# Mutations in a minibinder against a DUF4440 domain protein

The target is a DUF4440 domain-containing protein from Adineta steineri.

Target sequence: MTSSLSSSELCAALPSTYETDKALLRSHPKPMEMTDDQAKAIVEAGNRIYLRQQYSRKFDEQFDECFTEDFRIYPETQEEPWIGRKKMREVAQSEYGDGTHYMTSIKVLEVHRAGDYLMEWSSYEENDSSRGYFAVLWRFDNGQWRRMRDICN

Starting binder sequence: DDDDDDEDDEFRRRNEAFERFIRAFVETLPDADEDELFERFEELARELAASTSAEARRRRRRRRRR

Computed backbone of the complex, before any changes:
């Protein structure tokens, strides 16, 4: 029953902010020197880039840029994490590759600065109206902000 | 075709658990060093995942994935 949108249709719905978002991800490498608004803007920029990658369904080196090499995500269905960029590509291809399932929005609820890290709490919705929360620990890694730990429900 | 009342109750309960996670984590931020931050995140993540798994045994697994 749920109709799918093509990659082109989904990507066209995103704001035309890609270059600005990339610049934000390369900014403010020290959390103690940024404002709350800058921290939120960085995380929001990263989330827009992530959605663009998901909608493109091209899980390649650009998708890898969203994560640290040692990335871990704790899915709601098991206690063991998924670890590393290779696993994330496999999961993304499996979950989003046929276009029938995708996130329609991410809303950043809070961003906290913690030492050299950003801590994000966000909500999301999917095309079947399901909802959830996630929390992400971000690190400035090899020249840009990337996700390093993620837990979702 | 909207018969998710059990799913709405579970979603609400999971949101409350997630908010407790966030509040507990945020309470440590002013004084936490890097190792404490990682250890606390991992501990709370495992607690939340274990709680979710117990609830999942009582319900269908058709819920959202990430």
């Amino acid at each position: 029953m749920t109709s799918s949108l093509s990659s082109s249709e989904l990507c066209a719905a995103l704001p035309s902010t890609y270059e600005t978002d990339k610049a934000l991800l390369r900014s403010h490498p020290k959390p103690m020197e940024m404002t709350d608004d800058q921290a939120k803007a960085i995380v929001e920029a990263g989330n827009r880039i992530y959605l663009r990658q998901q909608y493109s369904r091209k899980f390649d080196e650009q998708f890898d840029e969203c994560f640290t090499e040692d990335f871990r995500i704790y899915p709601e269905t098991q206690e063991e994490p998924w670890i590393g960029r290779k696993k994330m590509r496999e999961v993304a291809q499996s979950e989003y590759g046929d276009g029938t399932h995708y996130m329609t929005s991410i809303k950043v609820l809070e961003v906290h600065r913690a030492g050299d890290y950003l801590m994000e709490w966000s909500s999301y919705e999917e095309n079947d109206s399901s909802r959830g929360y996630f929390a992400v620990l971000w690190r400035f890694d090899n020249g840009q902000w990337r996700r390093m730990r993620d837990i979702c429900n | 075709d909207d018969d998710d009342d059990d799913e709405d109750d579970e979603f609400r309960r999971r949101n409350e658990a997630f908010e407790r996670f966030i509040r507990a984590f945020v309470e440590t931020l002013p004084d936490a060093d890097e190792d404490e931050l990682f250890e606390r995140f991992e501990e709370l993540a495992r607690e939340l995942a274990a709680s979710t798994s117990a609830e999942a045994r009582r319900r269908r697994r058709r819920r959202r994935r990430r």

All structures and binding effects described here are computed predictions, not experimental measurements.

1. N15T, in the binder's first helix, is predicted to bind better than the starting design. Asparagine only rests against target Y133, whereas threonine keeps that contact and adds a hydrogen bond. Its short side chain probably holds a hydroxyl at a suitable distance from the tyrosine. This mutant becomes the baseline.

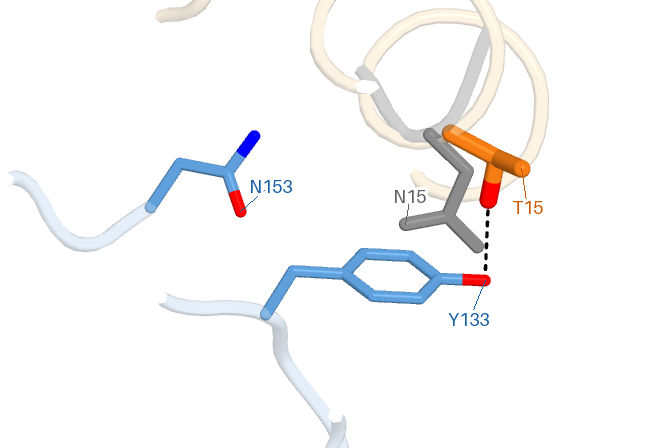
N15T beside target Y133 and N153, with the old side chain in gray, the new one in orange and target residues in blue. Throughout, dashed lines are the polar contacts of just the one model drawn; the text goes by what most predictions agree on, which may be fewer bonds.

2. F25H, also in the first helix, is computed to be unfavorable. Phenylalanine lies against target M119 and L137, but histidine finds no lasting contact. The binder shifts, and its F21 leaves target A135 and I151. A smaller, polar ring seems a poor partner for this hydrophobic patch, and F25 stays.

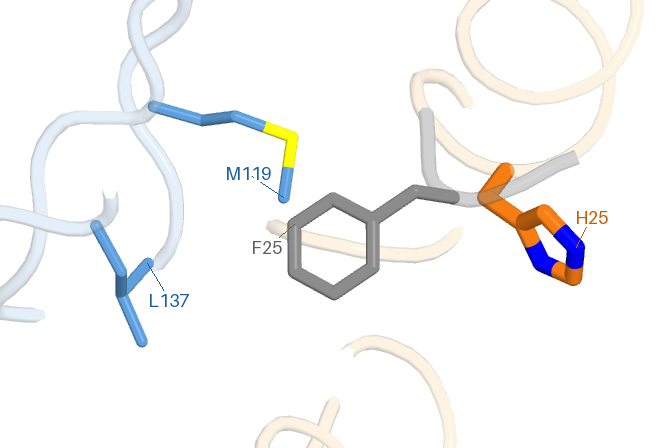
F25H with target M119 and L137.

3. The mutant combining T15D with L44I, in the second helix, is predicted to bind worse. Aspartate still touches target Y133 but lacks threonine's hydrogen bond, while I44 only grazes target I151, where leucine had no consistent contact. The binder also shifts. The lost bond is a plausible cause, but the two effects cannot be separated, and neither mutation is kept.

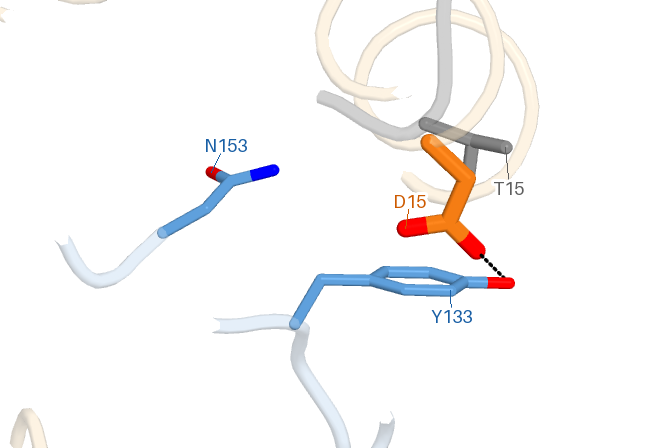
T15D with target Y133 and N153.

4. F11L and E34G together are computed to be strongly unfavorable. In the first helix, L11 loses phenylalanine's packing against target R131 and Y133. In the second, glycine gives up glutamate's hydrogen bond to target Y117 and its salt bridge with target R139. The binder moves, perhaps because two widely separated anchors weaken at once. The baseline is unchanged.

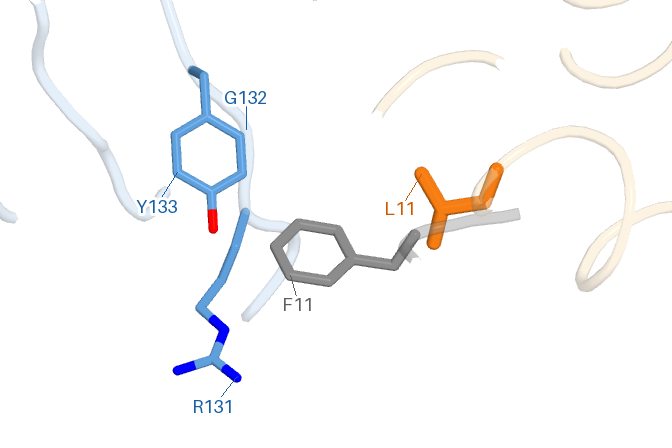
F11L with target R131, G132 and Y133.

5. With E42Y and A49Q, both in the second helix, the binder is predicted to bind much better. Y42 lies against target Y74, as glutamate did, but offers it an aromatic surface. Alanine at 49 hardly reached target E76, whereas the longer glutamine hydrogen-bonds to the backbone of target loop residues P75 and Q78. Binder T52 also gains a hydrogen bond to target N153. Either mutation or both could account for the gain, and both enter the baseline.

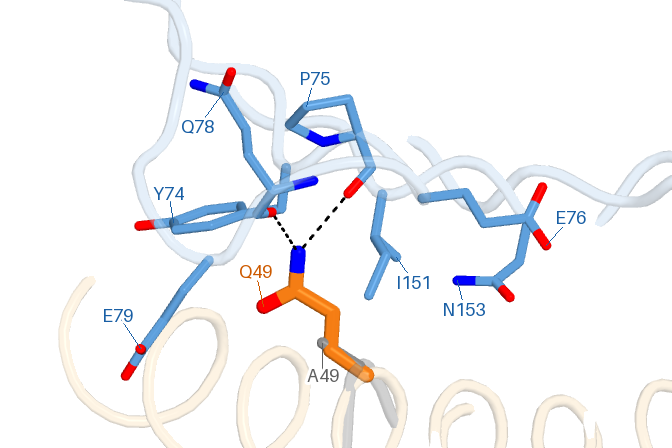
A49Q with target Y74, the P75–E79 loop, I151 and N153.

6. E34Q is computed to be strongly unfavorable, and the mutant has no reliably predicted binding position. In the baseline, E34 packs against target Y117 and M148, hydrogen-bonds to Y117 and forms a salt bridge with target R139. Glutamine has nearly the same shape but no charge, which suggests that the salt bridge matters greatly. E34 is retained.

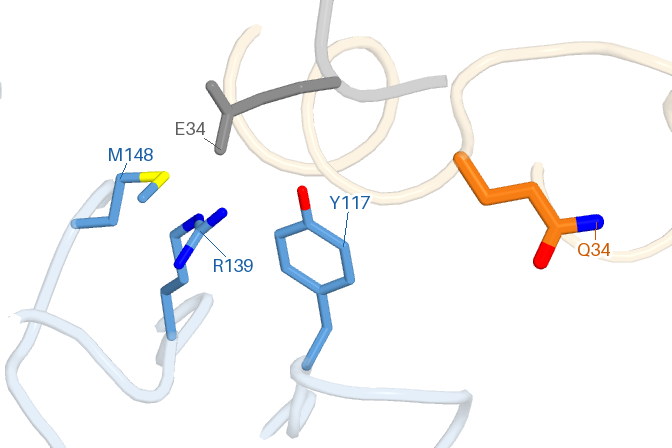
E34Q laid onto the baseline pose, with target Y117, R139 and M148.

7. Pairing E34Q with R57L gives a mutant predicted to bind much worse, again without a dependable placement on the target. Binder R57, farther along the second helix, has no persistent target contact in the baseline. Removing the charge at 34 is already enough to give this result, and leucine at 57 does not compensate. Both mutations are dropped.

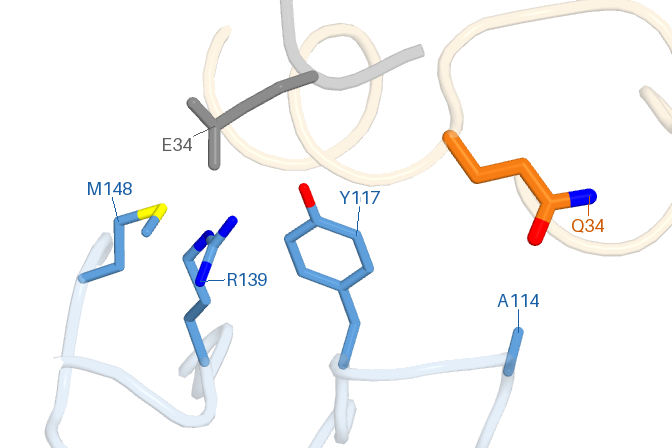
E34Q laid onto the baseline pose, with target A114, Y117, R139 and M148.

8. R63Y, near the binder's C-terminus, is computed to be about neutral. Neither arginine nor tyrosine stays in contact with the target, so the exchange of a charge for a ring probably takes place outside the interface. The baseline keeps R63.

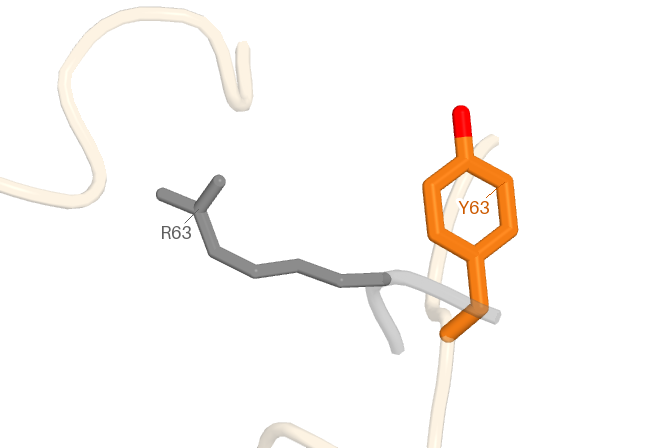
R63Y with the old binder laid onto the new pose and no target residue near enough to draw.

9. The double mutant F18M and F38V is predicted to bind about as well as the baseline. In the first helix, M18 covers the same target residues as phenylalanine: W121, Y133, F134, A135 and N153. In the second, the smaller V38 keeps target M148 and R149 but loses L137. Both replacements remain hydrophobic, which may explain why the pair is tolerated. It is not adopted.

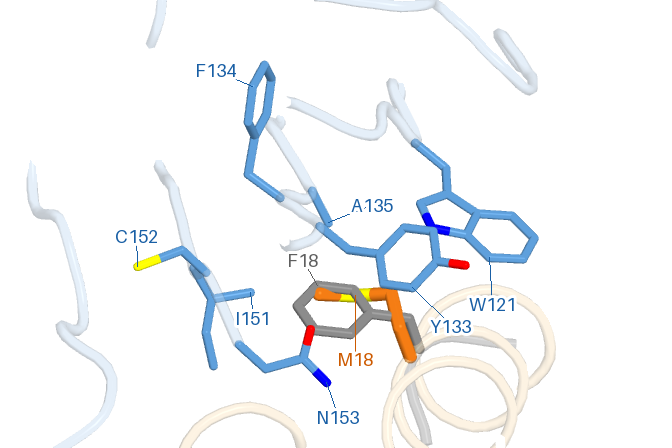
F18M with target W121, Y133–A135 and I151–N153.

10. L37I with T52R, both in the second helix, is computed to be strongly unfavorable. I37 preserves leucine's contact with target Y117 and adds L137. R52 trades threonine's hydrogen bond and packing with target N153 for a salt bridge with target E76, while binder R14 loses its own bridge to E76. The new arginine may simply take over an existing partner, although isoleucine could also contribute to the decline. Neither is carried forward.

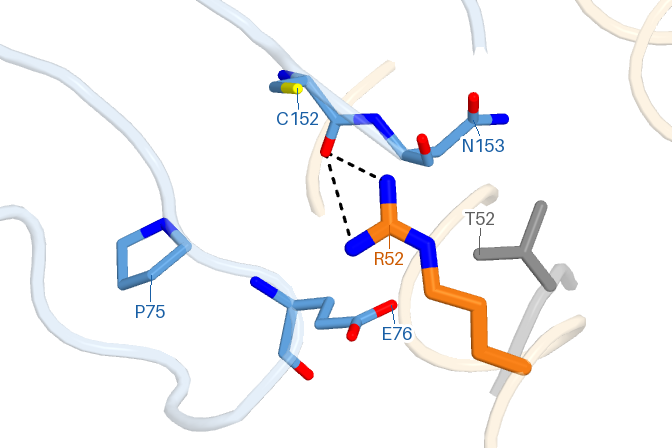
T52R with target P75, E76, C152 and N153.

11. F18L is predicted to bind much worse. Leucine still touches target Y133 and N153 but loses W121, F134 and A135. Nearby, the salt bridge from binder D8 to target R131 and the hydrogen bond from binder T15 to target Y133 disappear. Hydrophobicity alone seems insufficient here, since the branched leucine does not reach as far as phenylalanine or methionine. F18 remains.

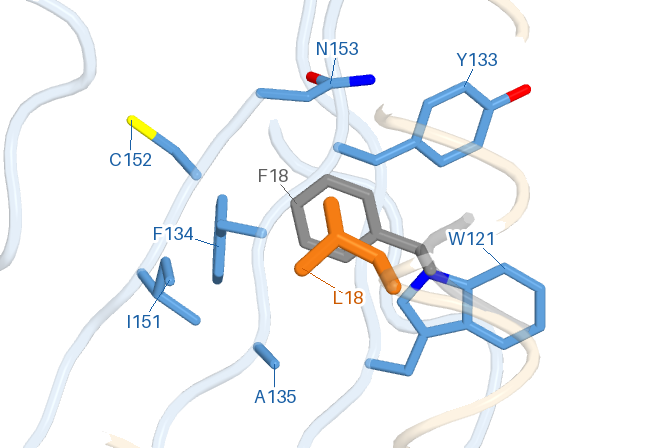
F18L with target W121, Y133–A135 and I151–N153.

12. E34L is computed to be strongly unfavorable and leaves the binder's placement uncertain. Leucine could in principle pack against target Y117 and M148, but it can neither hydrogen-bond to Y117 nor pair with target R139. As with glutamine, bulk without charge appears inadequate, and the baseline stands.

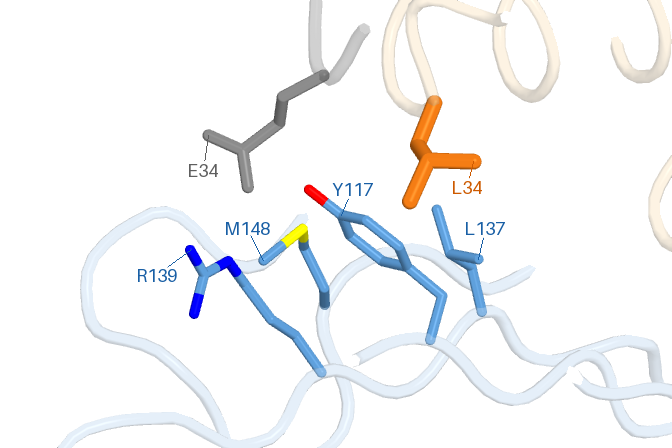
E34L laid onto the baseline pose, with target Y117, L137, R139 and M148.

13. The F25Q mutant is predicted to bind much worse. Glutamine keeps target M119 but loses L137, and binder F21 again comes away from target A135 and I151. Two polar replacements now give a similar picture: F25 probably both covers a nonpolar patch and helps seat its neighbor F21. The mutation is discarded.

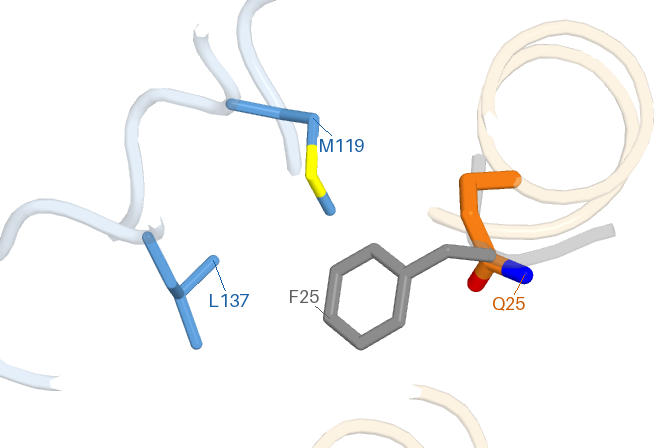
F25Q with target M119 and L137.

14. Combining E34Q and T52R is computed to be strongly unfavorable, with no trustworthy binding position. The mutations remove the charge that pairs with target R139 and the hydroxyl that bonds to target N153. Because E34Q alone has the same effect, this mutant says little about position 52. The baseline keeps both original residues.

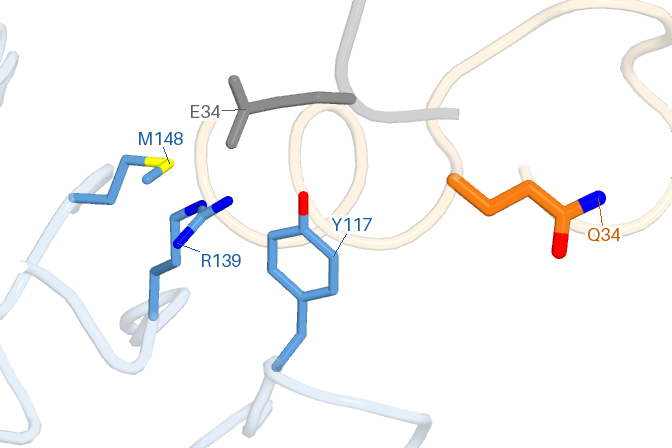
E34Q laid onto the baseline pose, with target Y117, R139 and M148.

15. F18M on its own leaves predicted binding essentially unchanged. Methionine keeps phenylalanine's contacts with target W121, Y133, F134, A135 and N153, and also touches C152. Its long, flexible chain apparently spans the site in a way leucine cannot, so reach seems to matter more than aromaticity. With no clear gain, F18 stays.

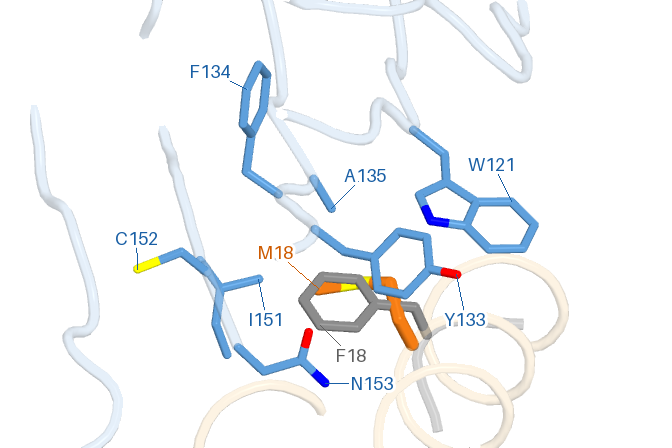
F18M with target W121, Y133–A135 and I151–N153.

16. V26Q, in the first helix, is computed to be unfavorable. Valine packs against target H112, and glutamine does the same while adding a hydrogen bond to it. The contacts do not readily explain the decline, though the cost of ordering and desolvating a long polar side chain might outweigh the new bond. V26 is kept.

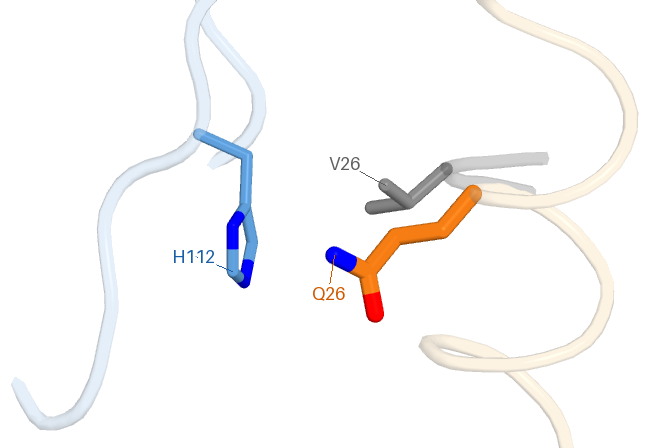
V26Q with target H112.

17. R14S together with S51A is predicted to bind about the same as the baseline. In the first helix, S14 loses arginine's salt bridge with target E76 but still touches target Y133 and hydrogen-bonds to target N153. Position 51, in the second helix, has no regular target contact as either serine or alanine. The bridge therefore seems replaceable, at least in this combination. The baseline does not change.

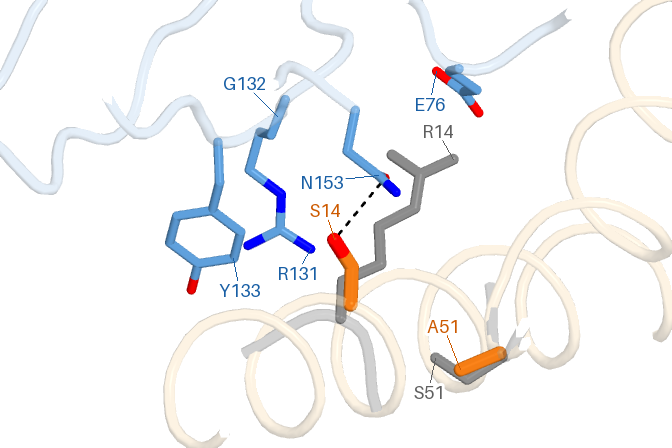
The R14S and S51A mutant, with target E76, R131–Y133 and N153.

18. E34N is computed to be strongly unfavorable. Asparagine still touches target Y117 and makes new hydrogen bonds to target D116, including its backbone. However, it loses the Y117 hydrogen bond, the packing with target M148 and the salt bridge with target R139. These new neutral bonds appear to be a poor exchange for glutamate's reach and charge, so E34 stays.

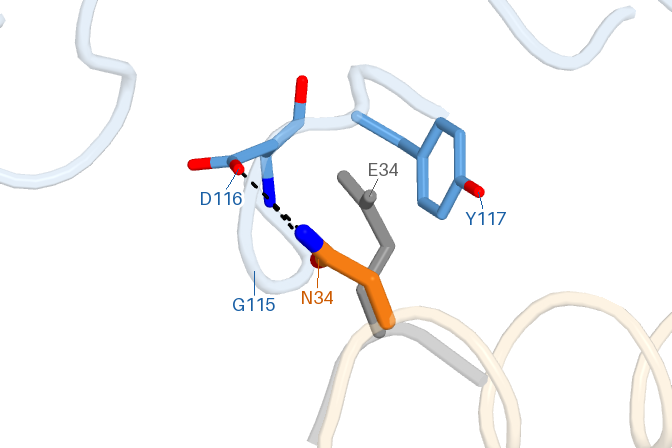
E34N with the old binder laid onto the new pose, beside target G115, D116 and Y117.

19. The mutant carrying F18L and R57L is predicted to bind much worse. L18 again loses target W121, F134 and A135, and binder D8 again parts from target R131. L57 reaches target T77, a contact arginine lacked, but this does not offset the loss. The outcome resembles that of F18L alone, making it the likely cause, and neither mutation is kept.

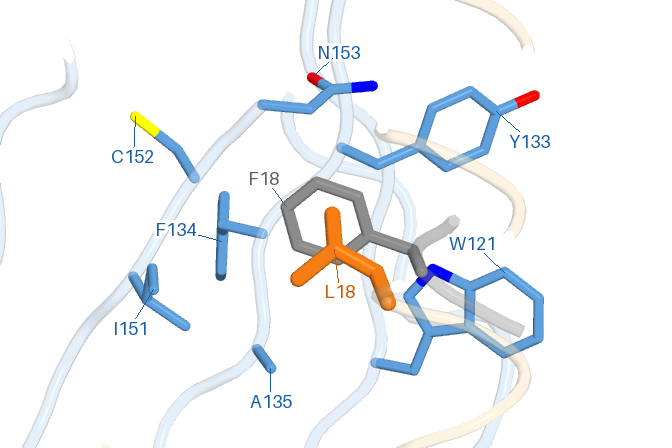
F18L with target W121, Y133–A135 and I151–N153.

The best design overall is mutant 5, which carries N15T, E42Y and A49Q and is predicted to bind much better than the starting design, with a confidently modelled interface.

Final binder sequence: DDDDDDEDDEFRRRTEAFERFIRAFVETLPDADEDELFERFYELARELQASTSAEARRRRRRRRRR

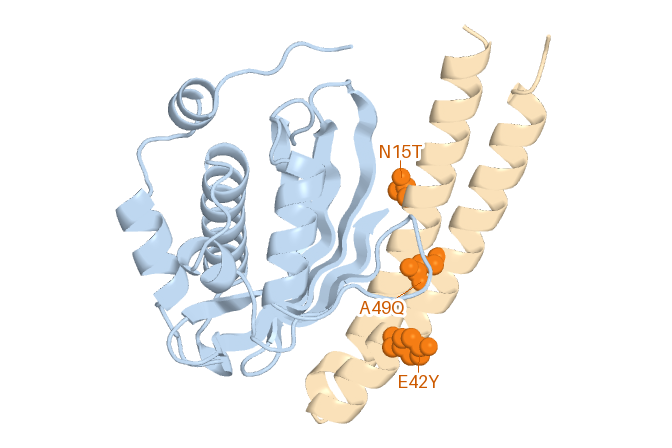
The final complex, with the target in pale blue, the binder in pale orange and the side chains that differ from the start as orange spheres.

Against this target, the predictions favor a hydrophobic core laid across the strands. Binder position 18 needs a long nonpolar side chain, phenylalanine or methionine, that reaches target W121 and Y133–A135. Position 25 favors phenylalanine over target M119 and L137, and position 26 prefers valine to glutamine beside target H112. Binder F21 and F41 also make broad contacts, and F11 lies over target R131–Y133, but none of these is tested alone.

Around that core, the predictions favor specific polar partners. The clearest is glutamate at binder position 34, engaging target Y117 and R139. Threonine at 15 suits target Y133, and tyrosine at 42 together with glutamine at 49 suits target Y74 and the backbone of the following loop. Binder positions 14, 38, 51 and 63 appear more tolerant in the mutants tried.

The changes to avoid are an uncharged residue at 34, leucine at 18, a polar side chain at 25 and possibly arginine at 52. A new hydrogen bond or salt bridge does not by itself improve predicted binding, especially when it displaces an existing interaction.